The target is a type II toxin-antitoxin system HicB family antitoxin from a Chloroflexota bacterium.

Target sequence: MNPQHYSMLIQWDDEDNIYIVSIPELKLKTHGKTYDEAVKNALEVIELWLEVATSDGRPIPPPQKYVA

Starting minibinder sequence: MLKEIIELLSELLELIESGRNNIYFFRMIWRILKLVKSLSPEDKEIKELVISLLRIMLDFVQENPDGEFDEEFEEKVEEAVEEIEEKVEEALEN

Backbone model:
């Protein structure tokens, strides 16, 4: 499973001055102080999640695909 | 590493007491995922207990994406944390 195929919704949070990244397929969130850092952190959390889920035998939701 | 596990679990218990599934809870999930990755095969029993805790947390966010922590969840987390703490304390005594 390629971590870069999972969806990301990136939103600015005025309260904490951070970017929130939501990963809907995995129902996970992360954050970063810059746009680039938030994306990097999201890729890391996806990769870690996939590794643990594989080792644990937890079902892995497939990435959502673009539908025109 | 082992002492850092105790500190992380204390932070988790404080966060659970706050009562909300928010960005700080997701940050804790991320930290626990990193912990699982960093634990060596020699700490297999502790690693398996940490994975059990992670399972409880991931199942909760899947079923309750915007919900508050309920008593059942809090009890499951507290029980899982206690088991990890016991094993870490045993390892530190040696």

All structures and outcomes here are computed predictions about the interface, and none has been tested by experiment.

## Mutant 1

Q: The binder's Phe26 rests on target Leu28 and Lys29, and its Leu33 on target Leu48, Trp49 and Val52. What does F26E+L33I do?

A: The modelled interface deteriorates sharply, so the starting design remains the running best. The mutant cannot be placed reliably on the target. A charge beside nonpolar surface or a β-branched side chain in the helix could be responsible.

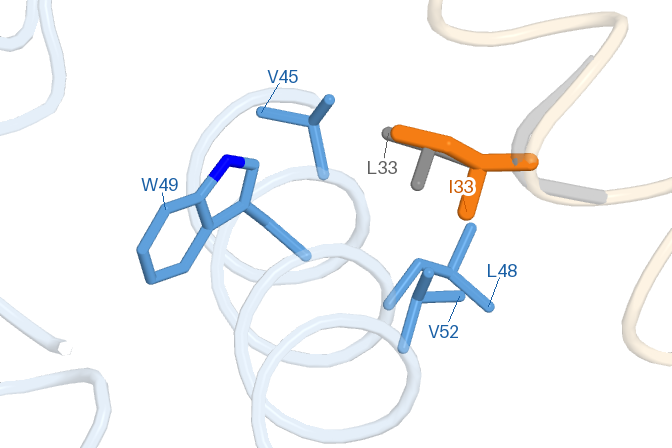
L33I laid onto the earlier pose, with the old side chain gray, the new one orange and target Val45, Leu48, Trp49 and Val52 blue. Each close-up shows one of several predicted models, with close polar atoms joined by dashes; the discussion ignores those that don't recur across predictions.

## Mutant 2

Q: Binder Phe26 lies on target Leu28 and Lys29, Leu54 grazes target Val52, and Leu58 meets target Trp49 and Arg58. How does F26Y+L54F+L58Q fare?

A: It draws level in the prediction and is not kept. Tyr26 retains the old contacts, and Phe54 covers target Trp49 and Val52. Gln58 keeps its neighbours and hydrogen-bonds to target Trp49 and the target's Leu26 backbone. Gains and losses may cancel.

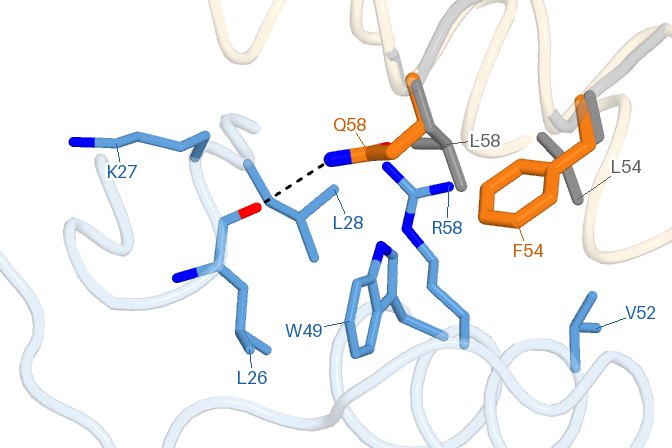
L58Q and L54F near target Leu26, Trp49, Val52 and Arg58.

## Mutant 3

Q: Binder Ile23 sits on the target's strand residues Ile20, Lys29, Thr30 and His31, while Arg55 and Asp59 form salt bridges with target Asp56 and Arg58, respectively. What follows from I23M+R55N+D59M?

A: Predicted affinity is lower. Met23 touches the same residues and Asn55 hydrogen-bonds to target Asp56 and Arg58, but Met59 finds no lasting partner. The lost salt bridges are a likely cause.

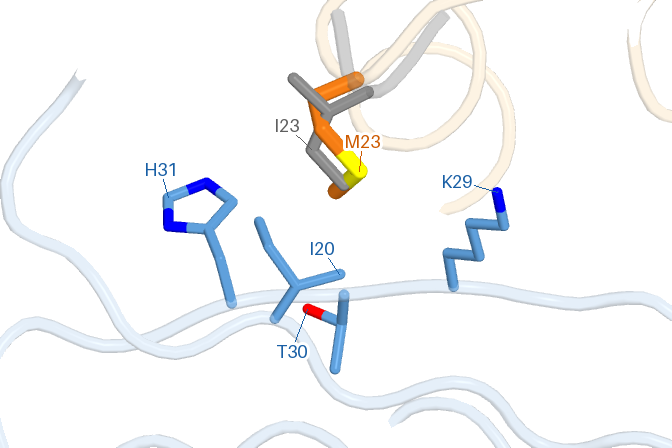
I23M against target Ile20, Lys29, Thr30 and His31.

## Mutant 4

Q: The binder's Gln62, in helix 3, leans on target Lys27. What is the effect of Q62D?

A: The modelled interface improves, and this becomes the running best. Asp62 makes a backbone hydrogen bond with target Lys27 and a salt bridge with target Arg58, while binder Val61 settles against that lysine. An acid probably suits this positively charged patch.

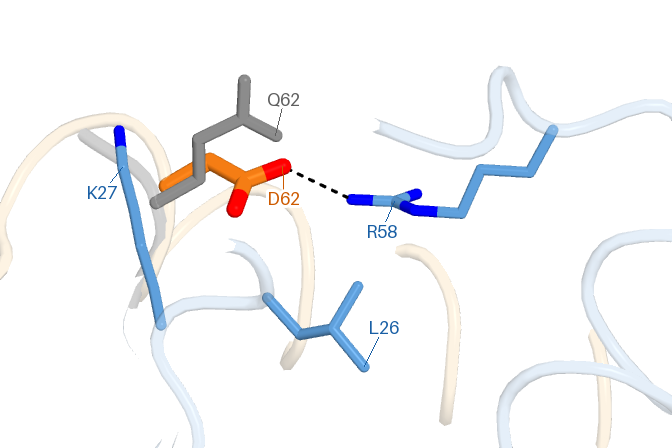
Q62D beside target Leu26, Lys27 and Arg58.

## Mutant 5

Q: Binder Leu33 contacts the target's helical Leu48, Trp49 and Val52, and binder Leu54 also rests on that valine. What happens with L33I+L54R?

A: A large predicted loss follows, with no dependable pose to inspect. Arg54 may bring a charge onto a hydrophobic patch. L33I is also suspect, since it appears in mutant 1, but it is not tested alone.

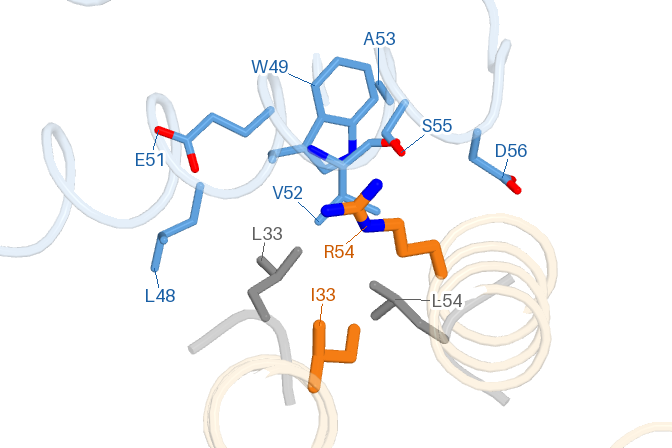
L33I and L54R laid onto the earlier pose, near target Leu48, Trp49, Val52 and Asp56.

## Mutant 6

Q: In binder helix 2, Ile29 brushes target Leu28, while Lys37 lies along target Leu48 and pairs with target Glu51. How does I29V+K37R compare?

A: It comes out behind in the prediction. Val29 still just reaches target Leu28, and Arg37 keeps the lysine's contacts while adding a salt bridge to target Glu47. These contacts do not explain the loss.

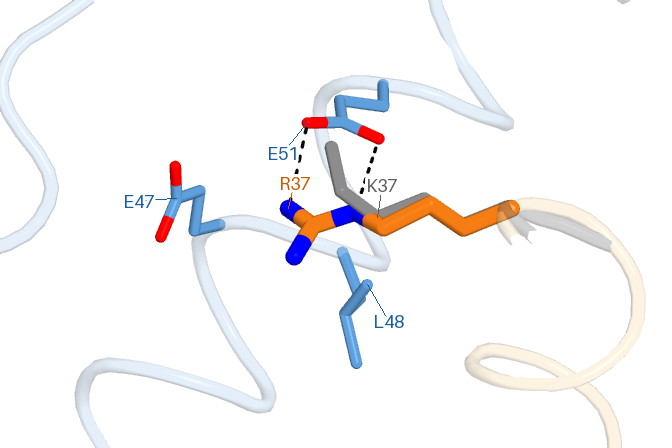
K37R with target Glu47, Leu48 and Glu51.

## Mutant 7

Q: Binder Arg27 hardly reaches target His31, and Leu58 touches target Trp49 and Arg58, with a backbone hydrogen bond to the latter. What does R27D+L58F bring?

A: It brings a predicted gain, and both mutations join the running best. Asp27 hydrogen-bonds to target His31, Phe58 lies against target Trp49 and Arg58, and binder Ile51 gains contact with target Val52. An aromatic ring plausibly suits the flat faces of tryptophan and arginine, though either mutation could supply the benefit.

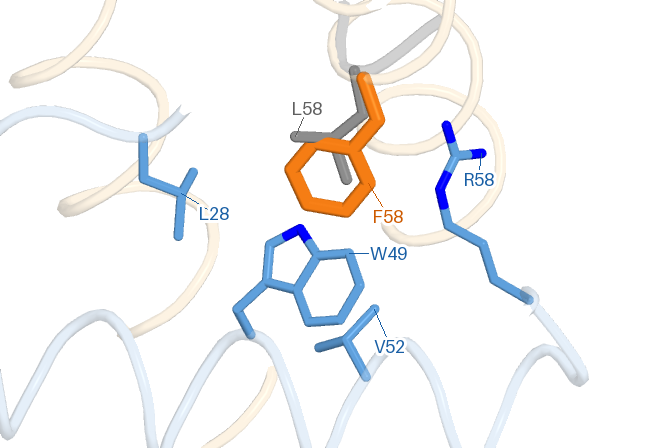
L58F among target Leu28, Trp49, Val52 and Arg58.

## Mutant 8

Q: What becomes of the interface with F26L+V36T, given that binder Phe26 covers target Leu28 and Lys29, and Val36 meets target Val52?

A: Predicted affinity is much lower. The binder shifts: its Leu26 leaves target Leu28 and lies on target Lys29, Thr30 and His31, while Thr36 only skims target Val52. Binder Ile23 and Leu54 lose some packing, and binder Glu48 approaches the like-charged target Asp56. Losing the ring or adding a hydroxyl may unsettle the fit.

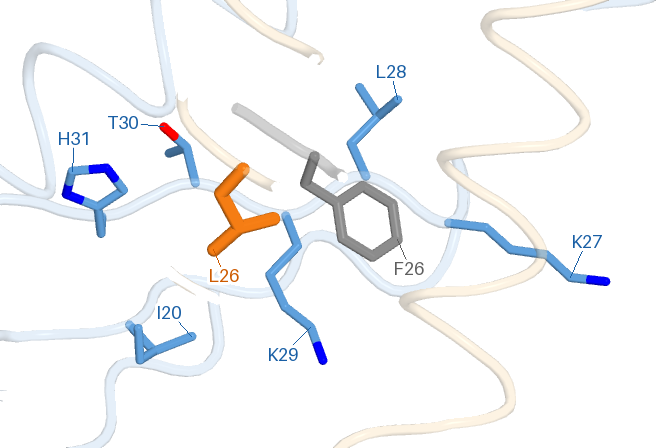
F26L near target Leu28, Lys29, Thr30 and His31.

## Mutant 9

Q: In binder helix 3, Ile51 touches target Val52 and Asp56, and Arg55 forms a salt bridge with that aspartate. How does I51V+R55K turn out?

A: The pair is predicted to be harmful. Val51 loses target Val52 and Lys55 loses the salt bridge, although binder Trp30 gains a hydrogen bond to target Glu44. Both replacements preserve the chemistry but seem to lack the reach.

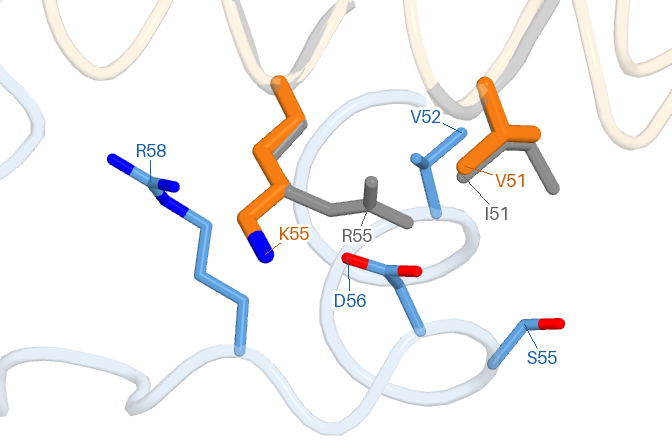
I51V and R55K facing target Val52, Ser55, Asp56 and Arg58.

## Mutant 10

Q: Binder Phe26 sits on target Leu28 and Lys29, Ile29 grazes that leucine, and Phe58 meets target Trp49 and Arg58. What about F26M+I29V+F58H?

A: It comes out far behind in the prediction. Met26 keeps only target Lys29, and Val29 has no stable contact. His58 trades its packing for hydrogen bonds to the backbone of target Leu26 and Lys27. These probably cannot repay the lost hydrophobic contact.

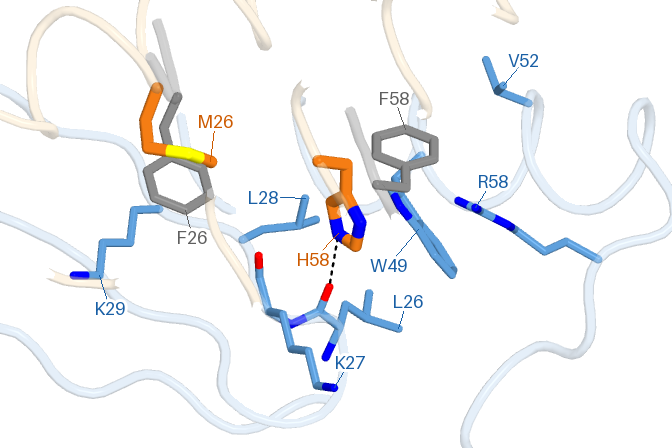
F58H and F26M with target Leu26, Lys27, Leu28, Lys29, Trp49 and Arg58.

## Mutant 11

Q: What does F26Y do alone, where the binder's ring lies over target Leu28 and Lys29?

A: It is predicted to be harmless, and the running best stays. Tyr26 keeps the same partners, and binder Trp30 hydrogen-bonds to target Glu44. The ring appears to matter more than the added hydroxyl.

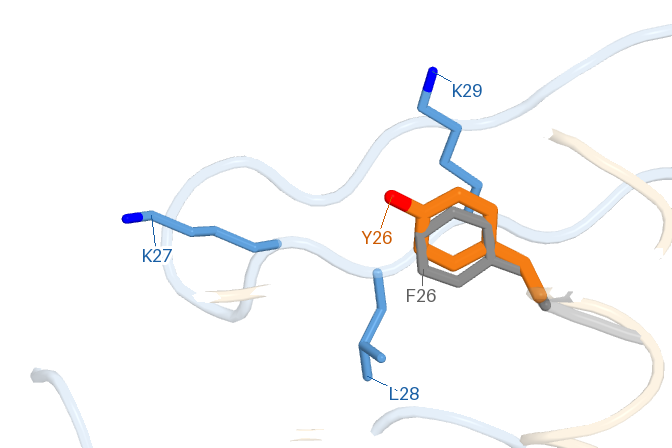
F26Y over target Lys27, Leu28 and Lys29.

## Mutant 12

Q: Binder Leu33 meets target Leu48, Trp49 and Val52, Lys37 contacts target Leu48 and Glu51, and Val61 rests on target Lys27. How does L33M+K37R+V61L fare?

A: Predicted affinity is higher, and all three mutations are carried forward. Met33 extends its packing to target Val45, Arg37 bridges target Glu47 and Glu51, and binder Ile29 closes onto target Leu28. Leu61 only brushes the target, while binder Ile51 loses target Val52 and Asp62 loses its backbone hydrogen bond. Flexible methionine may fill the hydrophobic patch better, but its share is not isolated.

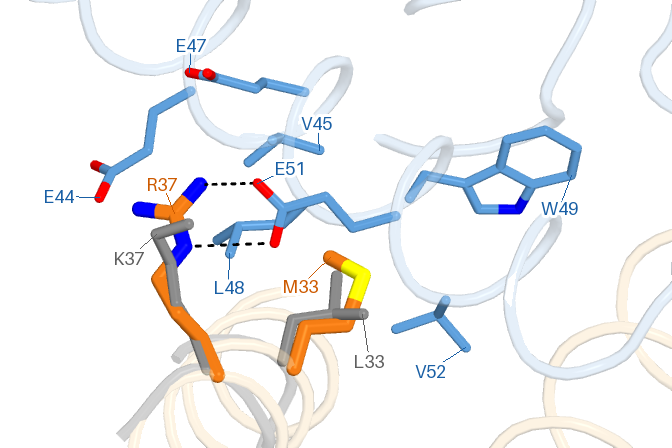
L33M and K37R along target Val45, Glu47, Leu48, Trp49, Glu51 and Val52.

## Mutant 13

Q: In the new running best, binder Phe26 still contacts target Leu28 and Lys29. What does F26Y do here?

A: Predicted affinity is about the same, so Phe26 stays. Tyrosine again reproduces the packing, suggesting that either ring fits.

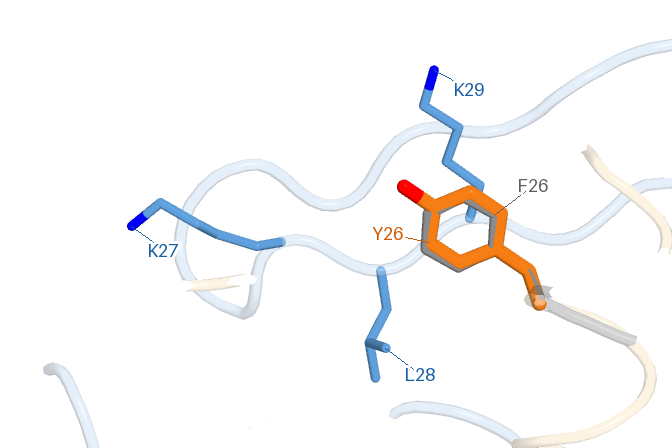
F26Y beside target Lys27, Leu28 and Lys29.

## Mutant 14

Q: Binder Phe26 lies against target Leu28 and Lys29, and Phe58 against target Trp49 and Arg58. What results from F26P+F58L?

A: The modelled interface deteriorates badly. Pro26 loses target Leu28, Leu58 loses target Trp49, and binder Ile29 and Met33 also give up packing. Proline lacks an aromatic ring and may distort helix 2. It seems the likelier cause, since the starting design accommodates Leu58.

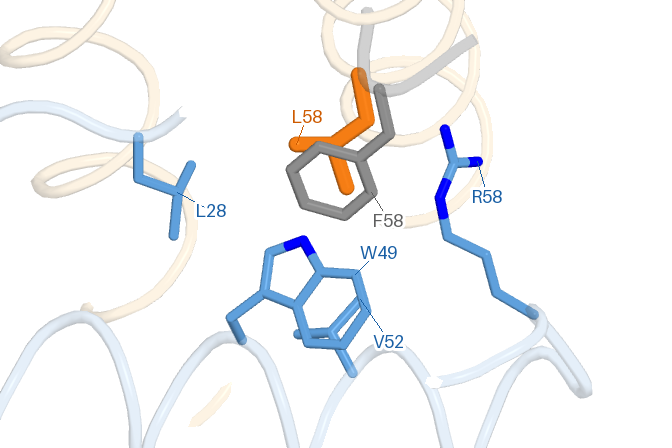
F58L near target Leu28, Trp49, Val52 and Arg58.

## Mutant 15

Q: Binder Tyr24 skims target Asp16, Phe26 covers target Leu28 and Lys29, and Lys34 lightly touches target Glu44 and Leu48. What does Y24I+F26I+K34D do?

A: It is predicted to be very harmful. No trustworthy pose emerges, so the cause is uncertain. The missing ring at binder position 26 could matter, as could repulsion between Asp34 and target Glu44.

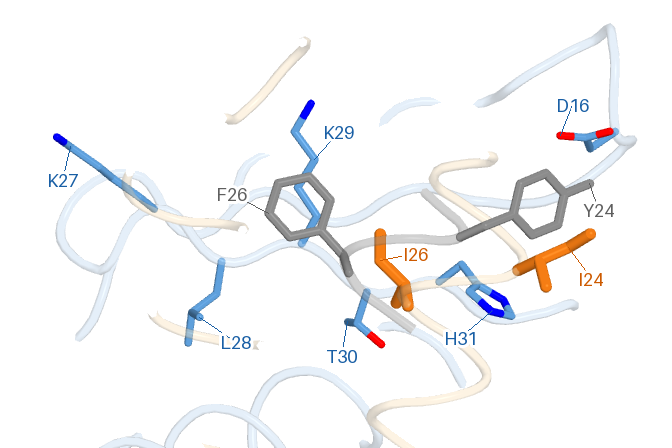
F26I and Y24I with target Asp16, Leu28, Lys29 and His31.

## Mutant 16

Q: Binder Trp30 rests on target Asn41, Glu44 and Val45, and Phe26 on target Leu28 and Lys29. How does F26Y+W30Y compare?

A: The prediction is essentially unchanged, and neither mutation is kept. Tyr26 sits as before. Tyr30 exchanges target Asn41 for target Leu48 and hydrogen-bonds to target Glu44, perhaps making up for its smaller ring.

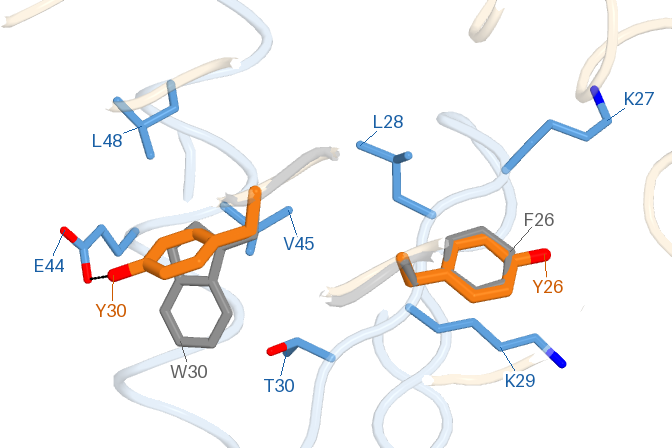
W30Y and F26Y against target Leu28, Lys29, Glu44, Val45 and Leu48.

## Mutant 17

Q: Lys3, in binder helix 1, has no regular target partner, whereas Trp30 meets target Asn41, Glu44 and Val45. What follows from K3E+W30Y?

A: The modelled interface holds steady, as does the running best. Tyr30 repeats its contacts from mutant 16, and binder Lys34 settles on target Leu48. Glu3 stays out of the interface, which probably makes the charge reversal tolerable.

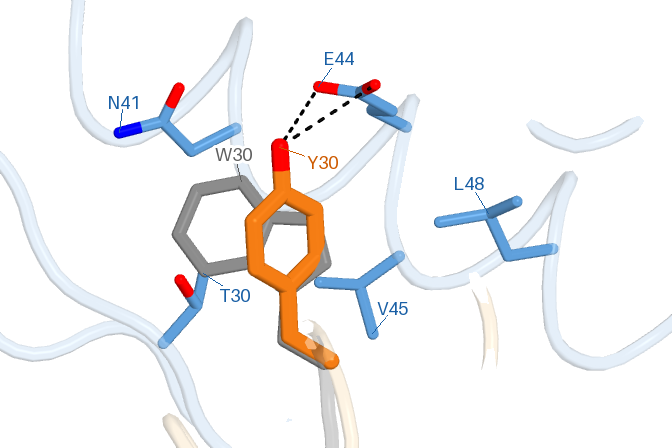
W30Y near target Asn41, Glu44, Val45 and Leu48.

## Mutant 18

Q: What does W30Y do by itself, replacing the binder tryptophan that touches target Asn41, Glu44 and Val45?

A: It is predicted to be neutral and is not adopted. Tyr30 lies on target Glu44, Val45 and Leu48 and hydrogen-bonds to the glutamate. The site appears to accept either aromatic residue.

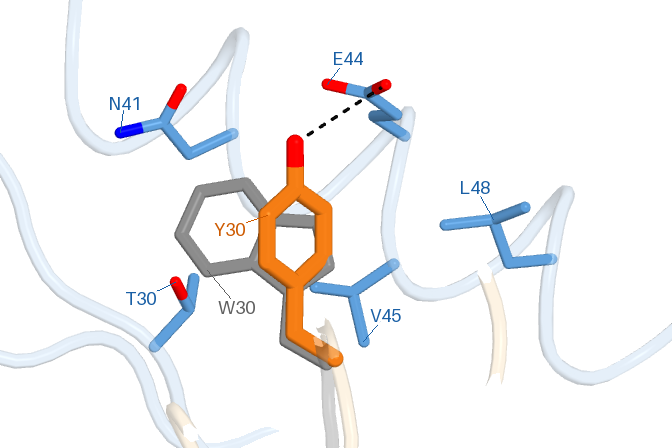
W30Y with target Thr30, Asn41, Glu44, Val45 and Leu48.

## Mutant 19

Q: Binder Tyr24 grazes target Asp16, Phe58 leans on target Trp49 and Arg58, and Pro65, in a binder loop, brushes target Lys27. How does Y24L+F58E+P65D fare?

A: The predicted loss is large. Glu58 hydrogen-bonds to target Trp49 and forms a salt bridge with target Arg58, Leu24 has no steady partner, and Asp65 just reaches target Lys29. Binder Ile23 loses much of its strand packing. The new polar bonds may not cover the cost of burying a charge and losing the ring.

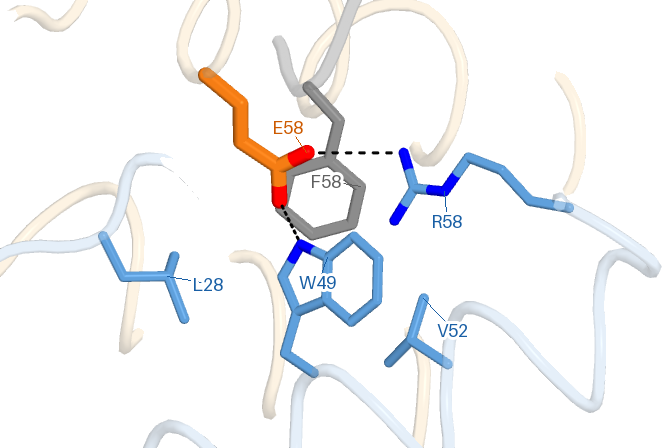
F58E among target Leu28, Trp49, Val52 and Arg58.

## The design and its lessons

The overall best is mutant 12, which carries R27D+L33M+K37R+L58F+V61L+Q62D. It comes out far ahead of the starting design in the prediction, with a confidently modelled interface.

Final sequence: MLKEIIELLSELLELIESGRNNIYFFDMIWRIMKLVRSLSPEDKEIKELVISLLRIMFDFLDENPDGEFDEEFEEKVEEAVEEIEEKVEEALEN

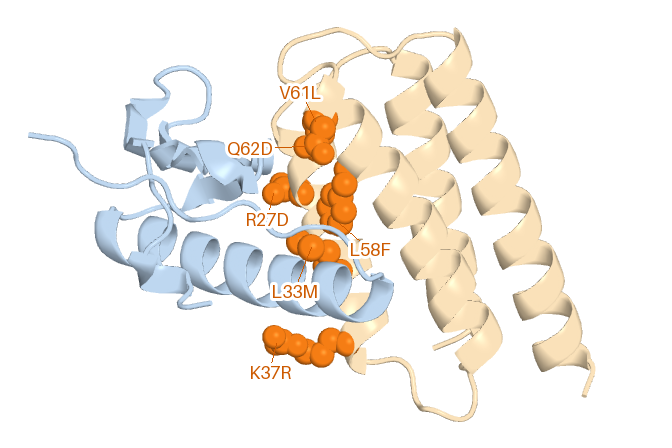
The whole final complex, with the target pale blue, the binder pale orange and side chains that differ from the start as orange spheres.

The predictions favor a hydrophobic centre on binder helices 2 and 3. Position 26 suits phenylalanine or tyrosine over target Leu28 and Lys29, and position 30 tryptophan or tyrosine beside target Glu44 and Val45. The best design sets Met33 against the target's nonpolar helix face and Phe58 against target Trp49 and Arg58, though each arrives with other mutations. Binder Ile23 covers the target's strands, while Val36 and Leu54 meet target Val52.

Around that centre, the predictions favor complementary polar groups: binder Asp59 and Asp62 for target Arg58, Arg55 for target Asp56, Arg37 for target Glu47 and Glu51, and Asp27 for target His31. Only Q62D shows a predicted gain on its own.

They disfavor nonaromatic residues at binder position 26, isoleucine at 33, arginine at 54, histidine or glutamate at 58, and shorter side chains at 51 and 55. These warnings come from combined mutations, but together they suggest keeping the aromatic packing and the reach of the salt bridges intact.